# Substitutions in a minibinder against a DUF3293 domain-containing protein

The target is a DUF3293 domain-containing protein.

Target sequence: MSFHPAYFNTRFRVEQMPSSWPESFVIVTAYATTGEQWSDEENERADEALRRRLNELDVWITRITGFYHGIGHTEPGWAVEIDLATGIGLGRDYRQDAIFHVEGDRLAVVSCAEQDVAAVGSFRERVDPAATQAFAINTQSLDLP

Starting binder sequence: SKIRIVSPKELIEIIEEKIKKHHPEVPNPKRLALSAFDYFLANGITADELARGLSEPVREILKQ

Backbone model:
Amino acid sequence: MSFHPAYFNTRFRVEQMPSSWPESFVIVTAYATTGEQWSDEENERADEALRRRLNELDVWITRITGFYHGIGHTEPGWAVEIDLATGIGLGRDYRQDAIFHVEGDRLAVVSCAEQDVAAVGSFRERVDPAATQAFAINTQSLDLP
Amino acid sequence: SKIRIVSPKELIEIIEEKIKKHHPEVPNPKRLALSAFDYFLANGITADELARGLSEPVREILKQ
């Protein structure tokens, strides 16, 4: 079984960079996968349900958003200090094809159905702070249909 | 011409409003706007082009 090539171009954004990352954690999303068109309300409801479930575990958690470089696909999600087996279970419960696993600096993609693992690369090289720069736009552009 | 300075959040909101206006059939304009903004950062598309709502990045994403 091979993974969709986009997983190997995944990058992550954080609003606030944590002072440290756990040695081992997973990244999961509740947002609809590629090819499904849930409403914003549906995605946000699933995301809130996942957040509540993760908070009940009383573990380290932070907001992290994955995006696939070269295509327009963005997955708001959660980095959470849980074991891989628990992460796979969450991925299945939220209808995900895959989750990410980080061990040290090693980022891997893990299929939820088959539990296949593929190395992606360095996690730290793929984590960016959220964009904060200002953008100058022509106000005439705002008036165009 | 007038120039407006916008934050990333404001730009994403402008993109979202353009999607709502020009593509009312889309059920997830907020997610799509975020995706278009991410595509912009990855591919160097101008913020002005994105703000127009019919920019190449939005149309390209809708084709996917």

All structures and binding effects described here are predicted by computation, and none has been measured.

## Trial 1: Ile61Val

Ile61Val is predicted to make the binder bind the target worse. Ile61, in the binder's third helix, rests against target Gly72. Valine is one carbon shorter, but the variant cannot be placed reliably on the target, so the contacts do not explain the loss. The starting design remains the parent sequence, the best so far and the basis for the next trial.

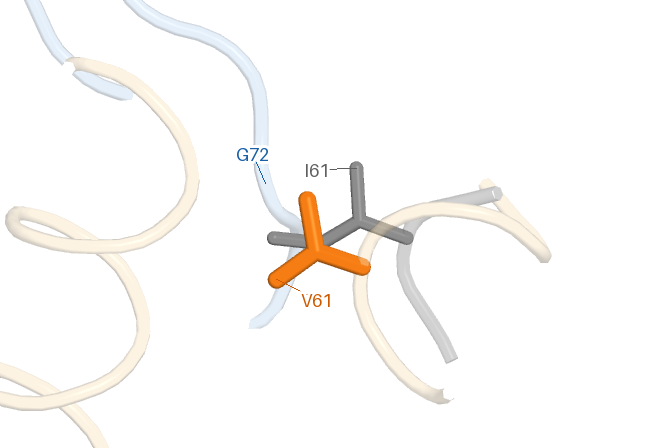
Ile61Val near target Gly72, laid onto the parent's pose, with the old side chain gray, the new one orange and the target blue. Here and below, any dashes link polar atoms that lie close in one sampled model; the text counts only contacts that most of the models share.

## Trial 2: Lys2Asn/Asn28Val/Pro29Tyr

The binder with Lys2Asn/Asn28Val/Pro29Tyr should bind far less avidly than the parent sequence, according to the prediction. Binder Lys2 lies against target Thr139 and hydrogen-bonds to it through the backbone. Binder Asn28 and Pro29, at the entry to helix 2, only graze the target around Asp40. No dependable complex emerges. The substitutions may disturb the start of that helix, but none can be blamed individually.

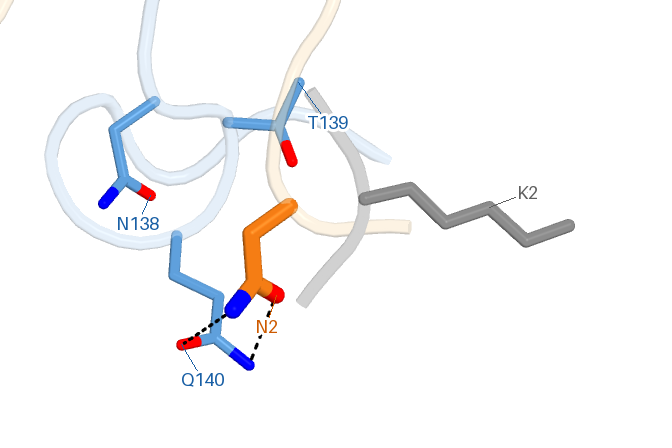
Lys2Asn with target Asn138, Thr139 and Gln140.

## Trial 3: Leu11Phe

In the modelled complex, the Leu11Phe variant binds about as favorably as the parent sequence. Leu11, in binder helix 1, touches target Phe135, and phenylalanine keeps that contact while also reaching target Ile137. Elsewhere, polar contacts are both gained and lost. The site seems to have room for a larger hydrophobic residue without rewarding it, and leucine stays.

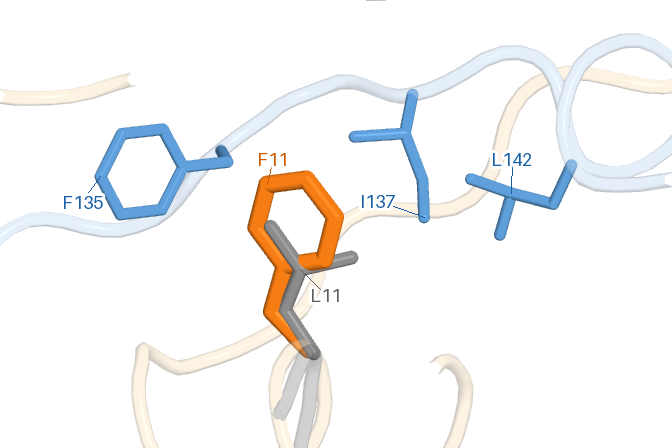
Leu11Phe with target Phe135, Ile137 and Leu142.

## Trial 4: Pro27Asp/Lys30Ala/Phe37Ser

Pro27Asp/Lys30Ala/Phe37Ser makes predicted binding far worse. In the parent, loop residue Pro27 sits against target Gln37 and Ser39, while in helix 2 Lys30 forms a salt bridge with target Glu44 and Phe37 covers target Ala131 and Phe135. The variant has no convincing placement. An added acid near target Asp40, a missing salt bridge and the loss of an aromatic ring could each contribute.

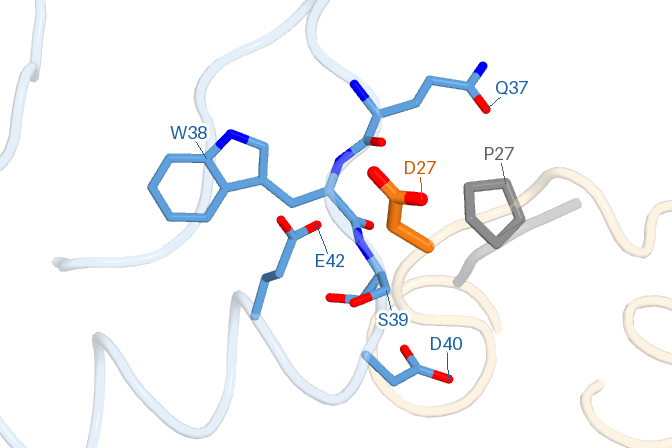
Pro27Asp laid onto the parent's pose, with target Gln37, Trp38, Ser39, Asp40 and Glu42.

## Trial 5: Ile5Tyr

The binder with Ile5Tyr is expected to bind less avidly than the parent sequence. Ile5 contacts target Ala136 from the binder's short strand, which pairs with a target strand. Isoleucine is compact and β-branched, and a long phenolic side chain may fit this pairing less well, although the variant's position is too uncertain to confirm that.

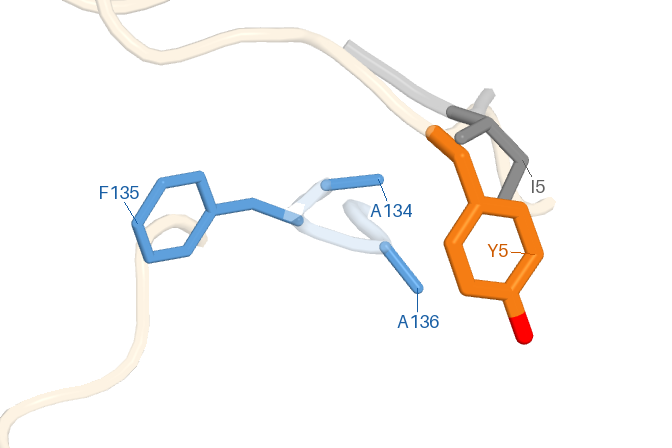
Ile5Tyr laid onto the parent's pose, beside target Ala134, Phe135 and Ala136.

## Trial 6: Lys18Ile/Arg31Phe/Asp48Gln

The Lys18Ile/Arg31Phe/Asp48Gln variant is computed to bind far less favorably than the parent sequence. Each binder helix loses a residue that hydrogen-bonds to target backbone: Lys18 to target Leu142 and Leu144, Arg31 to target Ala32 and Thr74, and Asp48 to target Asn138. Isoleucine and phenylalanine side chains cannot make such bonds, and glutamine alters both reach and charge. No reliable complex is obtained, and the three effects cannot be separated here.

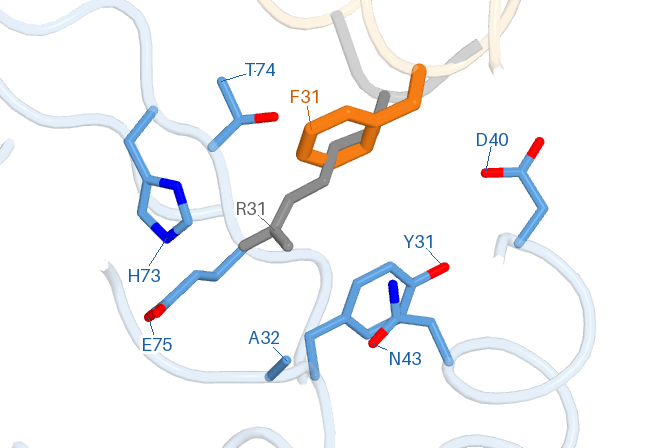
Arg31Phe amid target residues including Tyr31, Ala32, Asp40 and Thr74.

## Trial 7: Ile3Met

Ile3Met is predicted to make the binder bind far worse. Ile3 lies on the binder's strand against target Ala136 and Asn138, and with methionine the binder finds no well-defined position. Since both residues are hydrophobic, shape is the likelier issue: methionine is flexible and lacks the β-branch that favors an extended backbone.

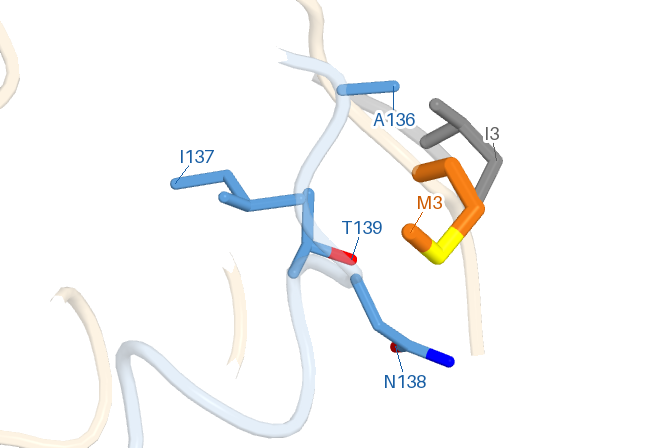
Ile3Met laid onto the parent's pose, with target Ala136, Ile137, Asn138 and Thr139.

## Trial 8: Ile61Pro

The binder with Ile61Pro is expected to bind about as avidly as the parent sequence. Proline gives up the contact with target Gly72 and makes no lasting one of its own, while binder Lys21 gains a salt bridge to target Asp143 amid other rearrangements. The Gly72 contact thus looks dispensable, which leaves the earlier valine result unexplained. Ile61 is retained.

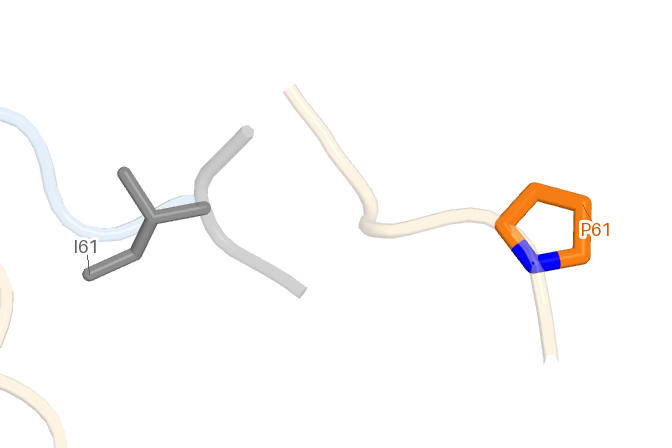
Ile61Pro with the parent laid onto the new pose and no target residue near enough to draw.

## Trial 9: Phe37Ile

Modelled with the target, the Phe37Ile variant binds far less favorably than the parent sequence. The ring of Phe37 extends from binder helix 2 to target Ala131 and Phe135, and without it no trustworthy arrangement appears. Hydrophobicity alone seems insufficient. Isoleucine probably lacks the reach and flat face needed here, and it may sit less comfortably in the helix.

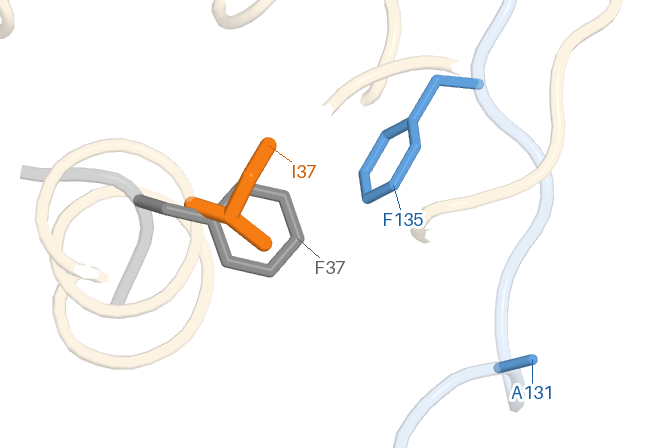
Phe37Ile with target Ala131 and Phe135.

## Trial 10: Lys18Ile/Leu32Met/Ala51Leu

Lys18Ile/Leu32Met/Ala51Leu makes predicted binding better. In binder helix 3, Ala51 touches target Ile137, whereas leucine spans both Ile137 and Leu142. Binder Ile18 forfeits lysine's hydrogen bonds and only brushes target Leu142, and position 32 in helix 2 has no stable target contact before or after.

Fuller coverage of the hydrophobic patch by Leu51 is a plausible explanation, but the trial does not isolate it. It does show that Lys18Ile, also present in trial 6, is tolerated in this combination. All three substitutions pass into the new parent sequence.

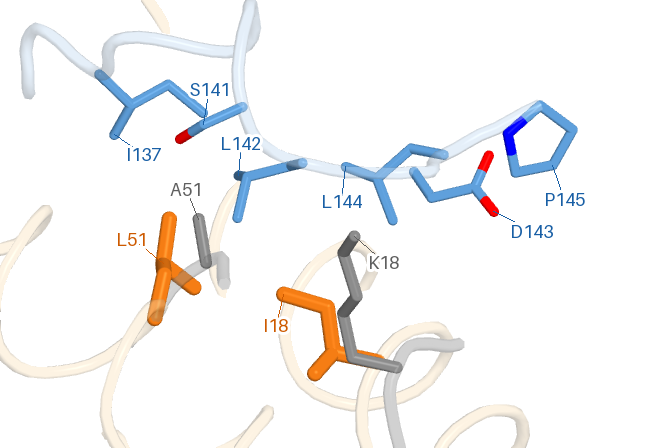
Lys18Ile and Ala51Leu with target Ile137 and Ser141 through Pro145.

## Trial 11: Ile61Val

The binder with Ile61Val is predicted to bind about as avidly as the new parent sequence. In this background neither isoleucine nor valine holds a steady contact with the target, which may be why trimming the side chain matters little. Compared with trial 1, this suggests that a substitution's effect can depend on the surrounding sequence. The parent is unchanged.

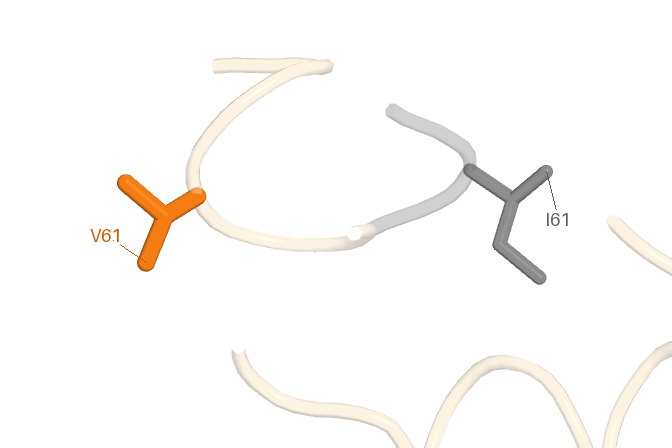
Ile61Val with the parent laid onto the new pose and no target residue within drawing range.

## Trial 12: Val6Leu

In the computed complex, the Val6Leu variant binds less favorably than the parent sequence. Val6, on the binder's strand, makes a backbone hydrogen bond with target Phe135 and nestles against both Phe135 and Ile137. Leucine preserves the hydrogen bond and the Ile137 contact but loses the packing against Phe135. Valine's shorter, β-branched shape appears better suited to meeting both at once.

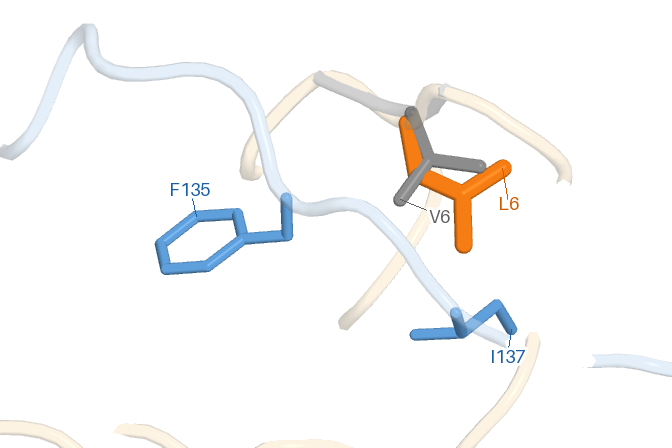
Val6Leu with target Phe135 and Ile137.

## Trial 13: Pro57Tyr

Pro57Tyr is predicted to make the binder bind better. Pro57, in binder helix 3, has no persistent target contact, whereas tyrosine reaches Ile71 in a target loop. Binder Tyr39 now meets the same isoleucine, and binder Ser55 gains a hydrogen bond to the backbone of target Pro145, though binder Ser35 loses one to target Gly72.

Covering Ile71 with aromatic rings probably helps, and replacing a proline may also steady the helix. Tyr57 is carried forward in the parent sequence.

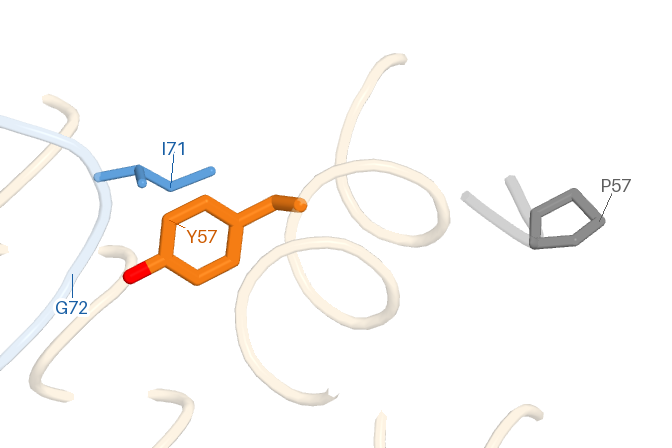
Pro57Tyr with target Ile71 and Gly72, the parent laid onto the new pose.

## Trial 14: Pro8Gln/His22Leu/Asp48Ile

The binder with Pro8Gln/His22Leu/Asp48Ile is expected to bind less avidly than the parent sequence. In binder helix 1, Pro8 fits against target Ala131, Thr132, Gln133 and Phe135, and glutamine trades this for a hydrogen bond to the Ala131 backbone. Binder Leu22 loses histidine's hold on target Leu144 and Pro145. Binder Ile48 touches target Ala136 and Ile137 but lacks aspartate's hydrogen bonds to target Asn138 and Ser141. Any of these losses could be responsible.

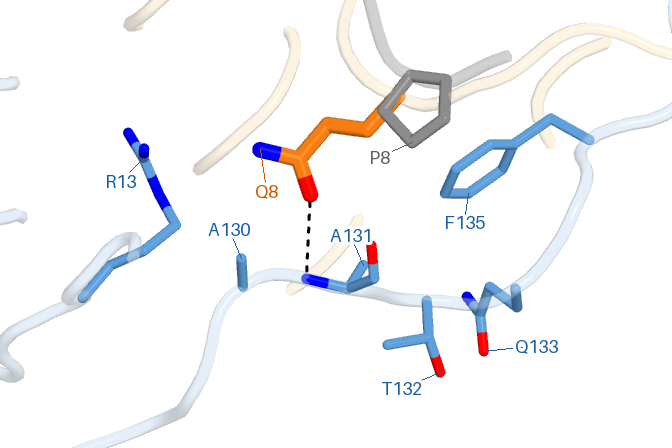
Pro8Gln with target Arg13, Ala130 through Gln133, and Phe135.

## Trial 15: Pro8Ala/Ser35Arg/Glu56Lys

In the modelled complex, the Pro8Ala/Ser35Arg/Glu56Lys variant binds far less favorably than the parent sequence. Ser35, in binder helix 2, normally lies against target Gly72 and hydrogen-bonds to the backbone of target Thr74. Now the whole binder shifts: its Arg35 merely skims target Ser20, its Ala8 moves to target Glu125, and its backbone bonds to target Asp40 disappear. Binder position 56 has no steady contact either way. Arginine may be too large for the serine's site, but losing Pro8 or reversing the charge at 56 could also matter.

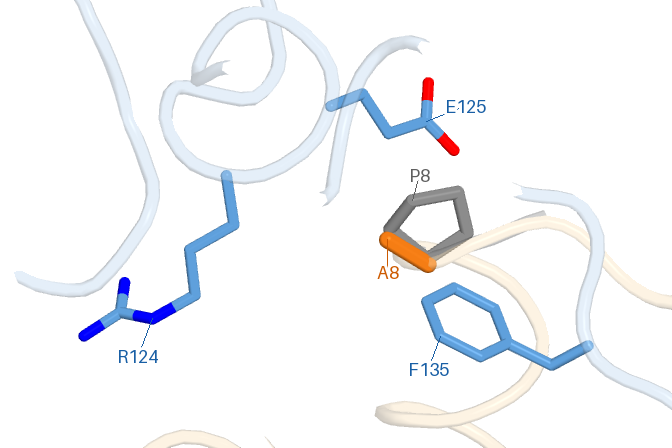
Pro8Ala with target Arg124, Glu125 and Phe135, the parent laid onto the new pose.

## Trial 16: Ile5Arg/Leu11Lys/Leu51Ala

Ile5Arg/Leu11Lys/Leu51Ala makes predicted binding far worse. Binder Ile5, Leu11 and Leu51 meet target Ala136, Phe135 and Ile137 respectively, all along one hydrophobic strand. The variant cannot be positioned with any certainty. Bringing two charges to this surface while shortening a third side chain probably undermines the packing, though each one's share is unknown.

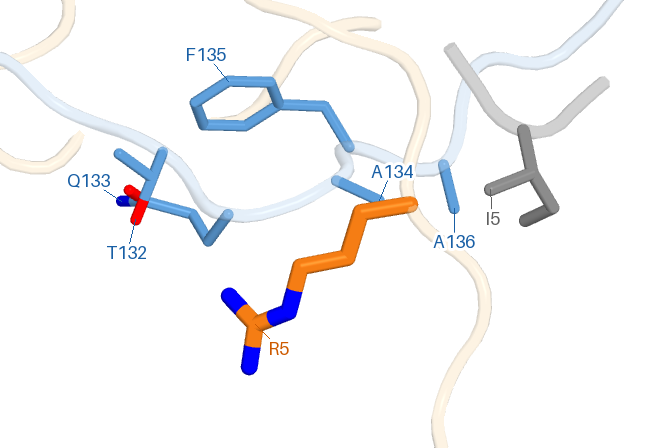
Ile5Arg laid onto the parent's pose, alongside target Thr132 through Ala136.

## Trial 17: Leu11Ser

The binder with Leu11Ser is expected to bind far less avidly than the parent sequence. Serine still touches target Phe135, but binder Pro8 no longer does, and binder Asp48 loses its contacts with target Ile137 and Asn138. Given that phenylalanine is tolerated here, position 11 seems to need hydrophobic bulk, perhaps to support its neighbors as well as to cover the target. Leu11 stays.

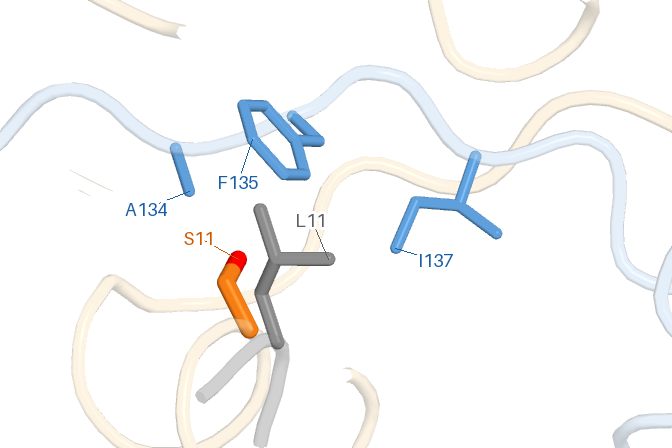
Leu11Ser with target Ala134, Phe135 and Ile137.

## The final design: Lys18Ile/Leu32Met/Ala51Leu/Pro57Tyr

The best-ranked variant combines the substitutions of trials 10 and 13. It is predicted to bind far better than the starting design, and its interface is modelled with confidence.

Final binder sequence: SKIRIVSPKELIEIIEEIIKKHHPEVPNPKRMALSAFDYFLANGITADELLRGLSEYVREILKQ

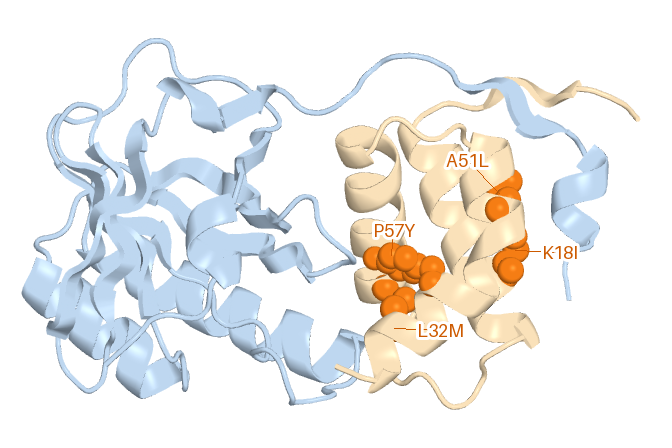
The whole final complex, with the target pale blue, the binder pale orange and the Lys18Ile/Leu32Met/Ala51Leu/Pro57Tyr side chains as orange spheres.

## What this target wants from a binder

The predictions favor a binder that pairs a strand with target Phe135 through Ile137 and surrounds that segment with well-fitted hydrophobic side chains. Single substitutions support β-branched Ile3, Ile5 and Val6 on the binder's strand, an aromatic ring at binder position 37, and leucine or phenylalanine at position 11. Extending the coverage is also favored, with binder Tyr57 on target Ile71 and possibly binder Leu51 on target Ile137, although the latter improves the prediction only as part of a group.

Around this center, the favored models keep binder Pro8 and Pro27 against target loops and a small Ser35 beside target Gly72. They also keep salt bridges from binder Lys30 and Asp38 to target Glu44 and Arg13, and hydrogen bonds from binder His22, Arg31 and Asp48 to target backbone. This evidence is softer, since Asp38 is never varied and the others change only in combination. Binder position 61 shows no consistent preference.

The predictions argue against small polar residues, and probably charged ones, in the cluster around target Phe135. They also disfavor several swaps that look conservative, namely Ile3Met, Val6Leu and Phe37Ile, so along this target strand a side chain appears to need a matching shape as well as hydrophobic character.